Substitutions in a nanobody directed at the ATP synthase epsilon chain

The target is the epsilon chain of ATP synthase from Eubacteriales, a small subunit of the enzyme's central stalk. The site is an arginine-rich helical surface, together with neighbouring loops and a strand. The binder is a nanobody (VHH) of 123 residues, numbered sequentially rather than by an antibody scheme.

Target sequence: MSNTFTVNIISPGKEPFIAEVESLTTVLEDGEIEFQADHAAIIVSTIPTTTIIKSGEKRENFFTSSGIIYFKDNVLKFCCDAFERSSEIDVIRAENSKKRAEERIKKAVNIDIERAKRSLARANARLNTSNK

Starting nanobody: QVQLVESGGGLVQAGGSLRLSCAASGRTFSINVMAWFRQAPGKEREFVAAVNWGGRTDYADSVKGRFTISRDNAKNTVFLQMNSLKPEDTAVYYCAAISGSWDDDDAEDYNYWGQGTQVTVSS

Predicted starting complex, target first:
């Protein structure tokens, strides 16, 4: 009868975030997903977004980059390229990254537009997360 | 501080292969992404390939299928295997690195740069 499950967010070179939580909401390529205790086993790929973790009245917002969620036996492992708490985000760096990506897309000639769009997505996700 | 030293550049005929190496030294424990960029005379520096600590790679469209990036985390070394080289691959190749949790492969996000190694592909 547990309301909670274990979340373990992992990225290279950073201390994991490990907590007992009531829900985790993030975004997949095809839409938003929310995990709760005793969710069926699943493996999914994520895109850069704000990941929202709730426990009781507490809400904690993370930027999470592209990654994979593996949920089984009431444990969610979120392995991503990077994650940052809203308070850890370097807003100036994210703003500059956004501007550079937008300029590359705008030029539209002899550039890798898909890489520029991915950079823009990461920058926007960081900026959106830092506002929360 | 991190220092990056490239090696393996040189002259090669079109269709040939080269393998570039870049060794990182100093405070390497925080390096997440290592990458290769290149710059031809009169052109802007362009992205070639990147690999993060976990082994995820990304490539510029112009080199996909011909170039392979890899890294040896124990030696703090990144490699670029360049096959099927073309004259348009002629450039100075730069090794670069991002520290911390930043995962962007945009050149202006890279904290550390090598001095570059010349690759020349003759027709």
């Amino acid at each position: 009868m547990s309301n909670t499950f274990t979340v373990n967010i992992i990225s290279p070179g950073k201390e994991p975030f490990i907590a007992e939580v009531e829900s985790l909401t993030t975004v997949l390529e095809d839409g938003e997903i929310e995990f709760q205790a005793d969710h069926a086993a699943i493996i999914v790929s994520t895109i850069p977004t704000t990941t929202i973790i709730k426990s009781g009245e507490k809400r904690e917002n993370f930027f999470t980059s592209s990654g994979i969620i593996y949920f089984k036996d009431n444990v969610l492992k979120f392995c991503c390229d990077a994650f940052e708490r809203s308070s850890e985000i370097d807003v100036i760096r994210a703003e500059n990254s956004k501007k550079r990506a937008e300029e590359r897309i705008k030029k539209a000639v002899n550039i890798d537009i898909e890489r520029a769009k991915r950079s823009l997505a990461r920058a926007n996700a960081r900026l959106n997360t830092s506002n929360k | 501080q991190v220092q990056l030293v490239e090696s393996g550049g040189g002259l090669v005929q079109a269709g040939g292969s080269l393998r570039l190496s870049c060794a990182a030294s100093g405070r390497t424990f925080s390096i997440n992404v290592m990458a290769w960029f290149r710059q031809a005379p009169g052109k802007e520096r362009e992205f070639v390939a990147a690999v993060n600590w976990g082994g995820r790679t990304d490539y510029a469209d112009s080199v996909k299928g011909r170039f392979t990036i890899s890294r040896d985390n124990a030696k703090n070394t990144v490699f670029l295997q360049m096959n099927s080289l073309k004259p348009e691959d002629t450039a100075v190749y730069y090794c670069a690195a991002i520290s911390g949790s930043w995962d962007d492969d945009d050149a202006e996000d890279y904290n550390y740069w090598g001095q570059g190694t010349q690759v020349t592909v003759s027709s």

All structures and binding changes here come from a prediction model's assessment of each interface, and none is measured. Each mutant is built on the incumbent, the best design so far, and its substitutions are carried forward only if it replaces that design. Substitutions always refer to the binder.

1. The mutant D58Q+W102D+D106W+D109Q alters CDR2 and CDR3. Binder D58 forms a salt bridge with target R118, D106 with target R100 and R104, and D109 with target R93 and R100, while W102 rests against target R93, A94 and R126. Adding these substitutions should make binding much weaker. The model cannot place the mutant reliably. Removing carboxylates that face arginines is a plausible cause, although no single substitution can be blamed.

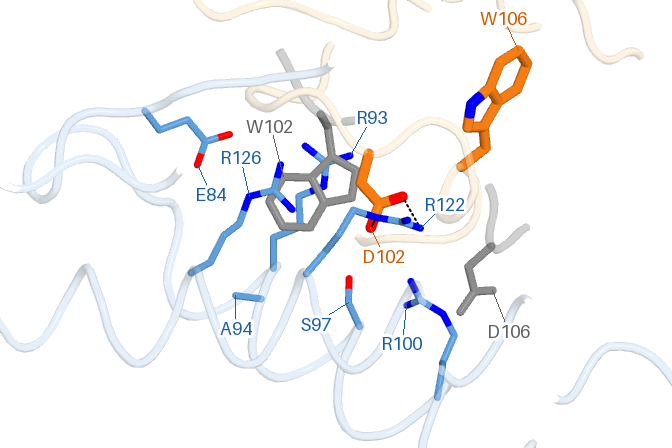
W102D and D106W are shown with target R93, A94, R100 and R126, with old side chains in gray, new ones in orange and target residues in blue. Throughout, dashed lines are the polar contacts of just the one model drawn; the discussion ignores those that don't recur across predictions.

2. R56T replaces a CDR2 arginine that lies against target D81 and pairs with its charge. In this variant, predicted recognition of the target is poorer than in the incumbent. The threonine makes no lasting contact, and hydrogen bonds from CDR3 to target S97 and R115 also disappear. A short, neutral side chain probably cannot stand in for arginine at this acidic spot.

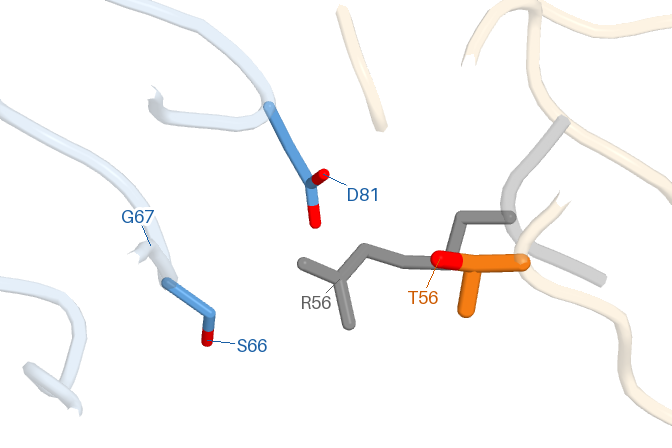
R56T is shown with target S66, G67 and D81.

3. In V33A+W102E+D109E+N111D, neither V33 of CDR1 nor N111 of CDR3 starts with a stable contact. Binder W102 lies against target R93, A94 and R126, and D109 pairs with target R93 and R100. The combination is expected to strengthen the complex, and it becomes the incumbent. The pose shifts: E102 forms a salt bridge with target R122, E109 with target R100, and D111 with target R93. E109 also hydrogen-bonds to target S97, while A33 remains uninvolved. Added negative charge plausibly suits this basic surface, but the credit cannot be divided among the substitutions.

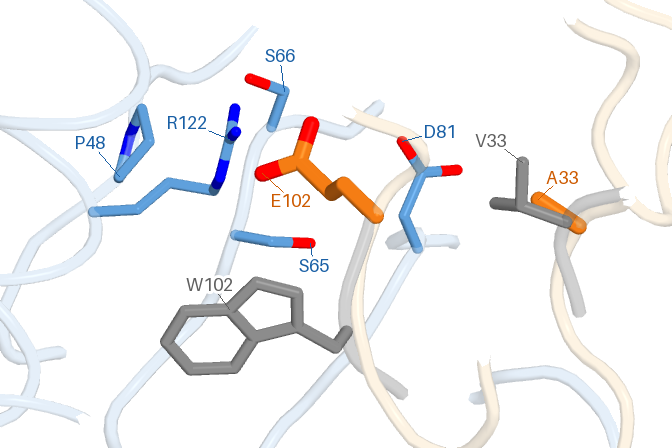
W102E and V33A are shown with target S65, D81 and R122, with the old binder superposed on the new pose.

4. D111E lengthens the CDR3 aspartate that pairs with target R93. Once it is introduced, the modelled interaction weakens. The glutamate keeps the salt bridge and also leans against that arginine, so the contacts do not explain the decline.

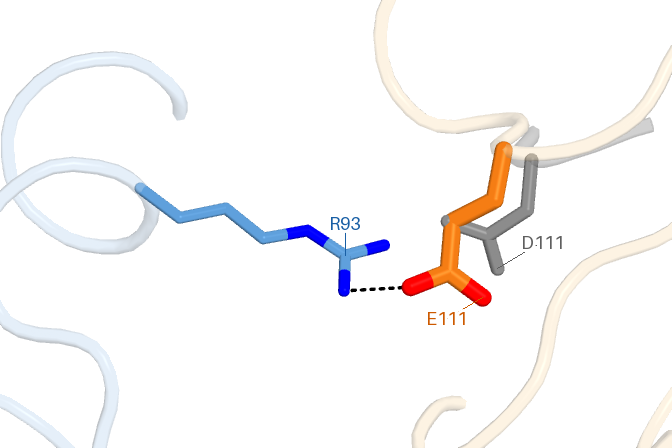
D111E is shown with target R93.

5. The mutant N32R+N52T+D105S+D106G spans all three CDRs. Binder N32 touches target P12 and hydrogen-bonds to the backbone of target D81, which N52 only grazes. D105 and D106 both pair with target R104, and D106 also pairs with target R100. The predicted effect is strongly unfavorable for binding, and no dependable pose emerges. Losing acidic side chains while adding an arginine probably suits the basic site poorly, though the individual effects are unresolved.

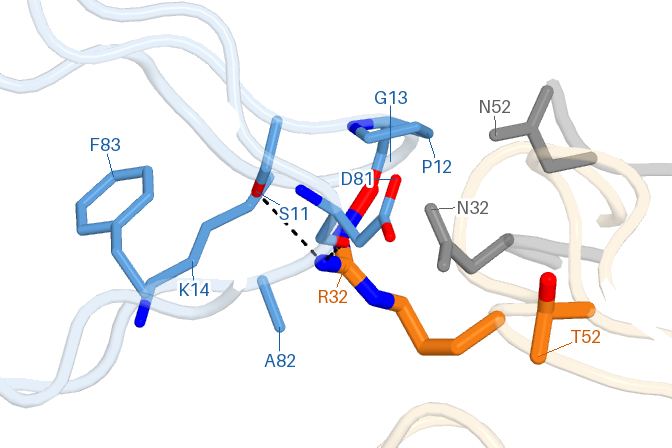
N32R and N52T are shown with target P12, G13, D81 and A82.

6. D106E extends the CDR3 side chain that bridges target R100 and R104. Introducing it is predicted to lower binding sharply. The glutamate retains both salt bridges, but neighbouring binder D104 loses its own with target R104, while binder E109 gains one with target R93. The extra methylene may disturb how the loop's carboxylates share these arginines.

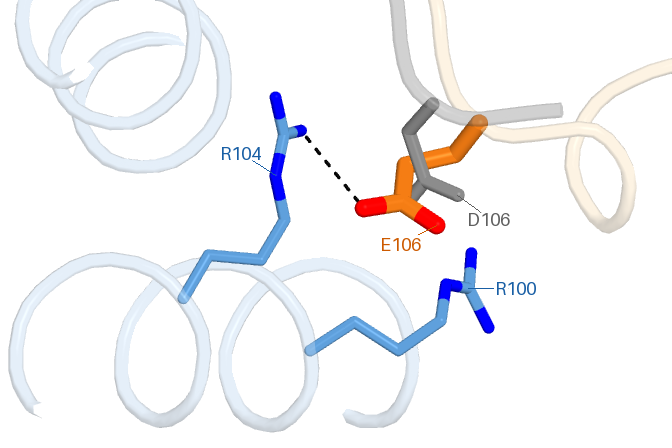
D106E is shown with target R100 and R104.

7. S101Y replaces a CDR3 serine that hydrogen-bonds to target R126. Adding it should make binding tighter, and the mutant becomes the incumbent. The tyrosine lies against target R93 and R126 and hydrogen-bonds to the backbone of target A94. New bonds also join binder N32 to target P12, S99 to target R93, and E102 to target R126. The gain probably reflects a side chain large enough to reach both arginines, whose flat guanidinium groups associate well with aromatic rings.

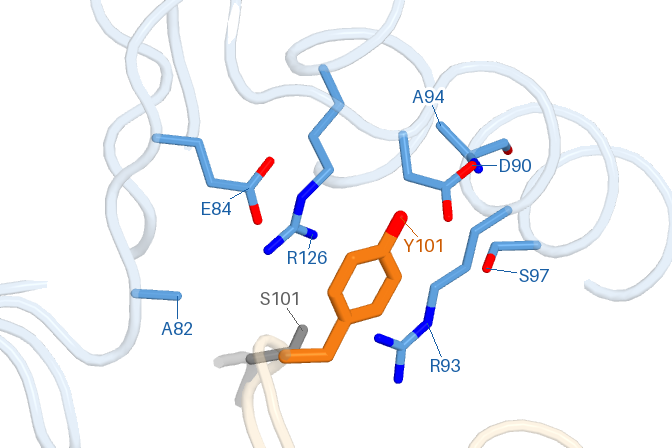
S101Y is shown with target R93, A94, S97 and R126.

8. E102P removes the CDR3 glutamate that pairs with target R122 and R126 and touches target D81. Modelled recognition of the target is far poorer than in the incumbent. The proline contacts only target A82, and the salt bridge from binder D104 to target R104 is lost as well. The missing charge is a likely cause, perhaps compounded by proline's constraint on the backbone.

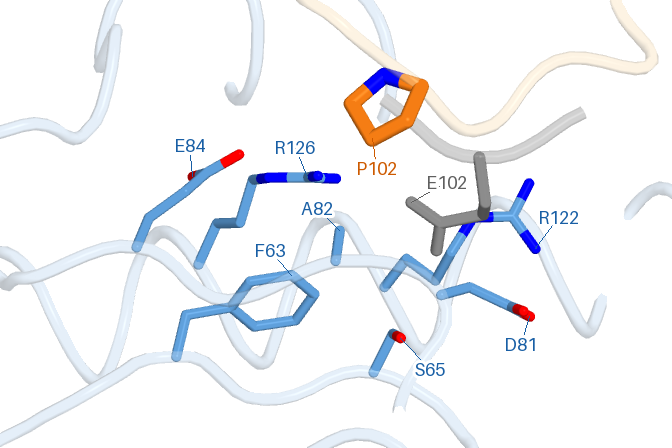
E102P is shown with target D81, A82, R122 and R126.

9. E108Q neutralizes a CDR3 glutamate that rests against target R100. It is expected to leave the complex essentially unchanged, so the incumbent stands. Glutamine makes the same contact, and binder D105 gains a salt bridge with target R115. The charge at 108 seems dispensable, perhaps because binder D106 and E109 already pair with that same R100.

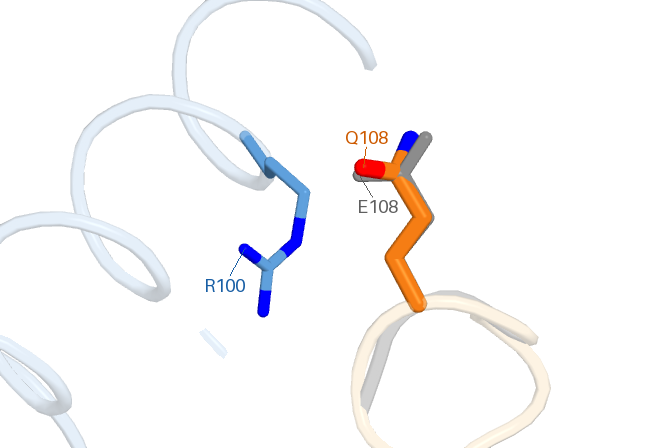
E108Q is shown with target R100.

10. Y101V exchanges the ring that contacts target R93, A94 and R126 for a small, branched side chain. Once it is introduced, the predicted interaction weakens greatly. Valine scarcely reaches either arginine, and the hydrogen bonds from binder N32 to target P12 and from S99 to target R93 disappear. Hydrophobicity without reach appears insufficient here.

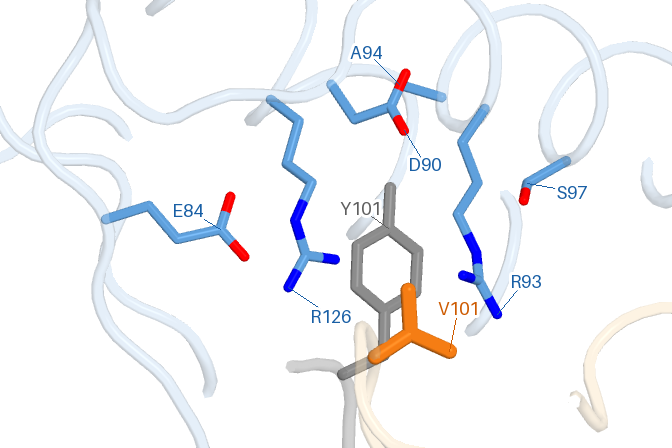
Y101V is shown with target R93, A94 and R126.

11. In F29Y+D58A+Y101V+E102S, F29 of CDR1 starts in marginal contact with target G13, and D58 of CDR2 pairs with target R115. Binder Y101 and E102 together engage target R93, R122 and R126. The computed effect is strongly unfavorable for binding, and the model finds no trustworthy arrangement of the complex. Y101V is very damaging alone and may suffice to explain this, so little can be inferred about the other substitutions.

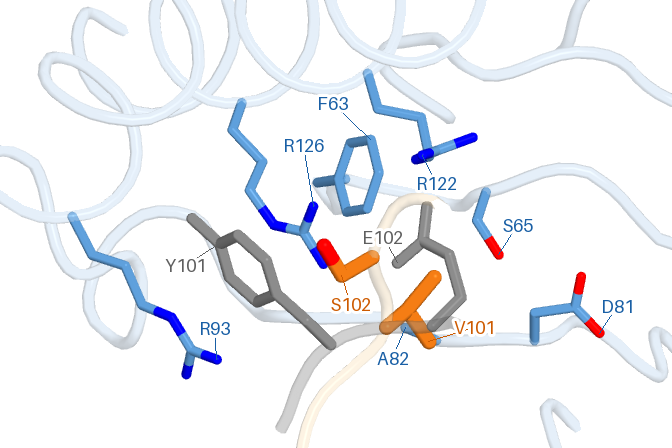
E102S and Y101V are shown with target D81, R93, R122 and R126, with the mutant superposed on the earlier design's pose.

12. E109Y replaces a CDR3 glutamate that pairs with target R100, hydrogen-bonds to target S97 and bonds through its backbone to target R93. Introducing it should leave binding about intact, and it is not retained. The tyrosine keeps the backbone bond, rests against target R93 and hydrogen-bonds to target R126, while binder S99 and D111 lose their bonds to target R93. The new contacts apparently offset the lost ones.

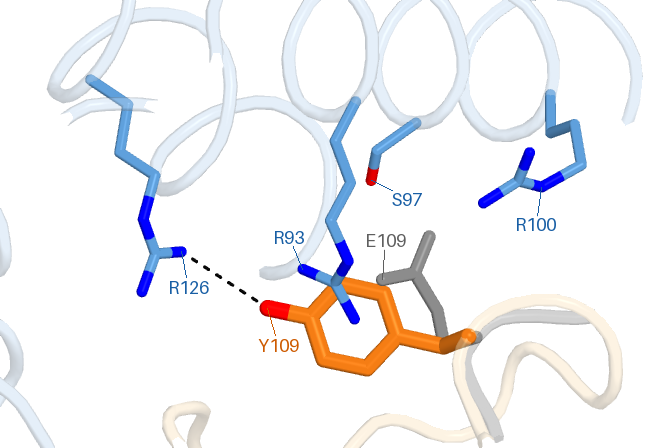
E109Y is shown with target R93, S97, R100 and R126.

13. S99A removes the hydroxyl from a CDR3 residue whose backbone hydrogen-bonds to target R93. Adding it should make binding little different, and the incumbent stays. Alanine preserves that bond, although binder N32 loses its bond to target P12. The tolerance is consistent with a contact that needs only the main chain.

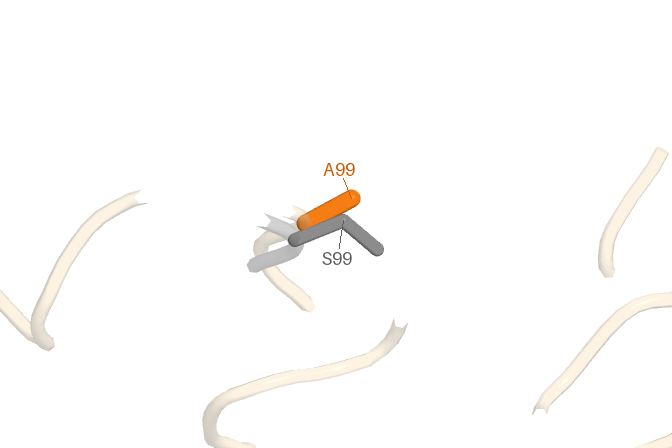
S99A is shown with no target residue near enough to be drawn.

14. E102I puts a hydrophobic side chain in place of the glutamate paired with target R122 and R126. In this variant, predicted recognition is far poorer than in the incumbent. Isoleucine touches target D81 and makes a backbone hydrogen bond to target R122, but both salt bridges are gone. Binder D103 now pairs with target R122, apparently without compensating. Together with the proline result, this suggests that the carboxylate at 102 matters in this pose.

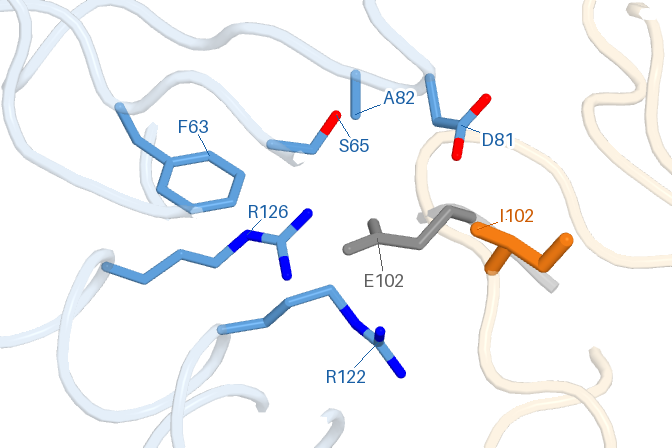
E102I is shown with target D81, R122 and R126.

15. Y101A truncates the tyrosine that lies against target R93 and R126 and bonds to target A94. It is expected to weaken the complex. Alanine only brushes target R126, and binder N32 and S99 lose the same hydrogen bonds as with valine. Lack of reach is again the likely reason, though the contacts do not clearly explain why valine fares worse.

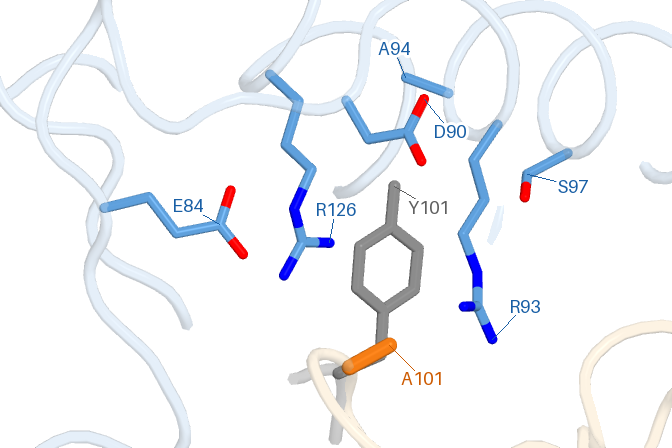
Y101A is shown with target R93, A94 and R126.

16. S99T+Y101R+D105A+D111S lies wholly within CDR3. Binder S99, Y101 and D111 all engage target R93, Y101 also meets target A94 and R126, and D105 pairs with target R104 and touches target R115. Once these substitutions are introduced, the modelled interaction persists largely unaltered, and the incumbent is kept. Binder R101 lies against target R93 and R126 despite their like charge, and hydrogen-bonds to target S97. T99 and A105 make only slight contact and S111 none that lasts, while binder E109 gains a salt bridge with target R93. A long, flat-ended arginine may partly mimic tyrosine, although opposing effects could be hidden in the combination.

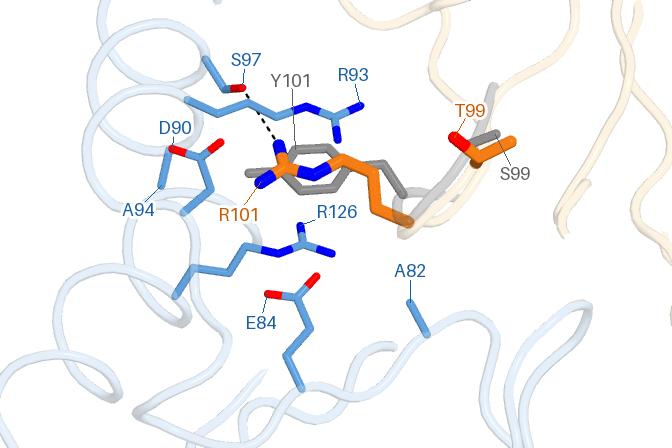
Y101R and S99T are shown with target R93, A94, S97 and R126.

17. D106E is now made in the background containing Y101, where the aspartate pairs with target R100 and touches target R104. The predicted effect is unfavorable for binding. Glutamate forms salt bridges with both arginines, but binder D104 again loses target R104, and S99 loses its backbone bond to target R93. The recurrence suggests that the longer side chain competes with D104.

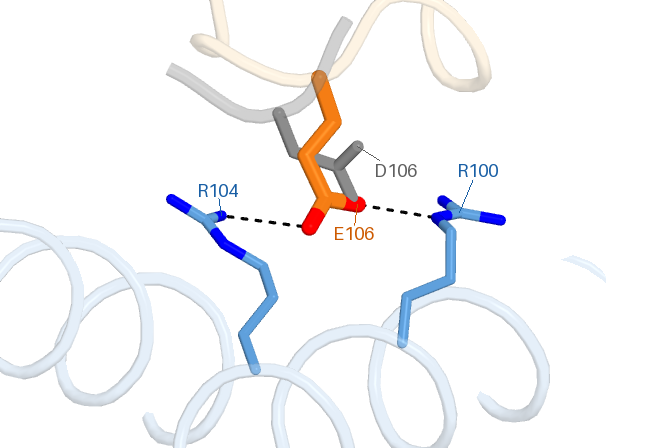
D106E is shown in the Y101 background with target R100 and R104.

18. G100T adds a side chain to a CDR3 glycine that only skims target A82, E84 and R126. Introducing it is predicted to raise binding, and the mutant becomes the incumbent. The threonine settles against target E84, and binder E102 gains a hydrogen bond to target S65. It probably fills unused space and may also make the loop less flexible.

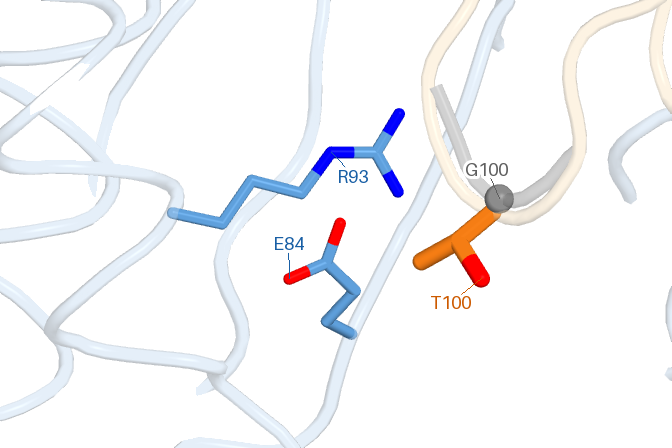
G100T is shown with target E84 and R93.

The best design overall carries V33A+G100T+S101Y+W102E+D109E+N111D. It has a confidently modelled interface and is predicted to bind far better than the starting nanobody.

Final nanobody: QVQLVESGGGLVQAGGSLRLSCAASGRTFSINAMAWFRQAPGKEREFVAAVNWGGRTDYADSVKGRFTISRDNAKNTVFLQMNSLKPEDTAVYYCAAISTYEDDDDAEEYDYWGQGTQVTVSS

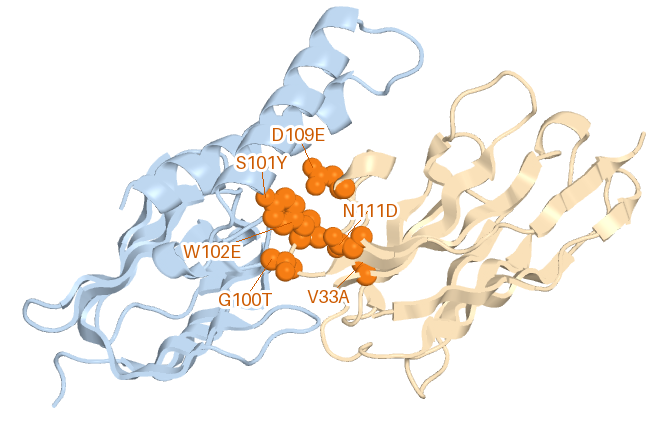
The whole final complex is shown with the target in pale blue, the binder in pale orange and the side chains that differ from the start as orange spheres.

Against this target, the predictions favor an acidic CDR3 with carefully placed charges. They favor glutamate at binder position 102, facing target R122 and R126, and aspartate rather than glutamate at 106, facing target R100 and R104, and at 111, facing target R93. Binder D104 and D58, which pair with target R104 and R122 and with target R115 respectively, also contribute to the modelled interface, though neither is tested alone. Position 101 prefers a large side chain, best of all tyrosine among those tried, that reaches target R93 and R126. Threonine suits position 100 beside target E84, and arginine at 56, preferred to threonine in the starting design, complements target D81. Positions 99, 108 and 109 tolerate alanine, glutamine and tyrosine respectively. The changes to avoid are small residues at 101, proline or isoleucine at 102, and longer acids at 106 or 111. Removing several acidic contacts together is usually costly in these predictions as well.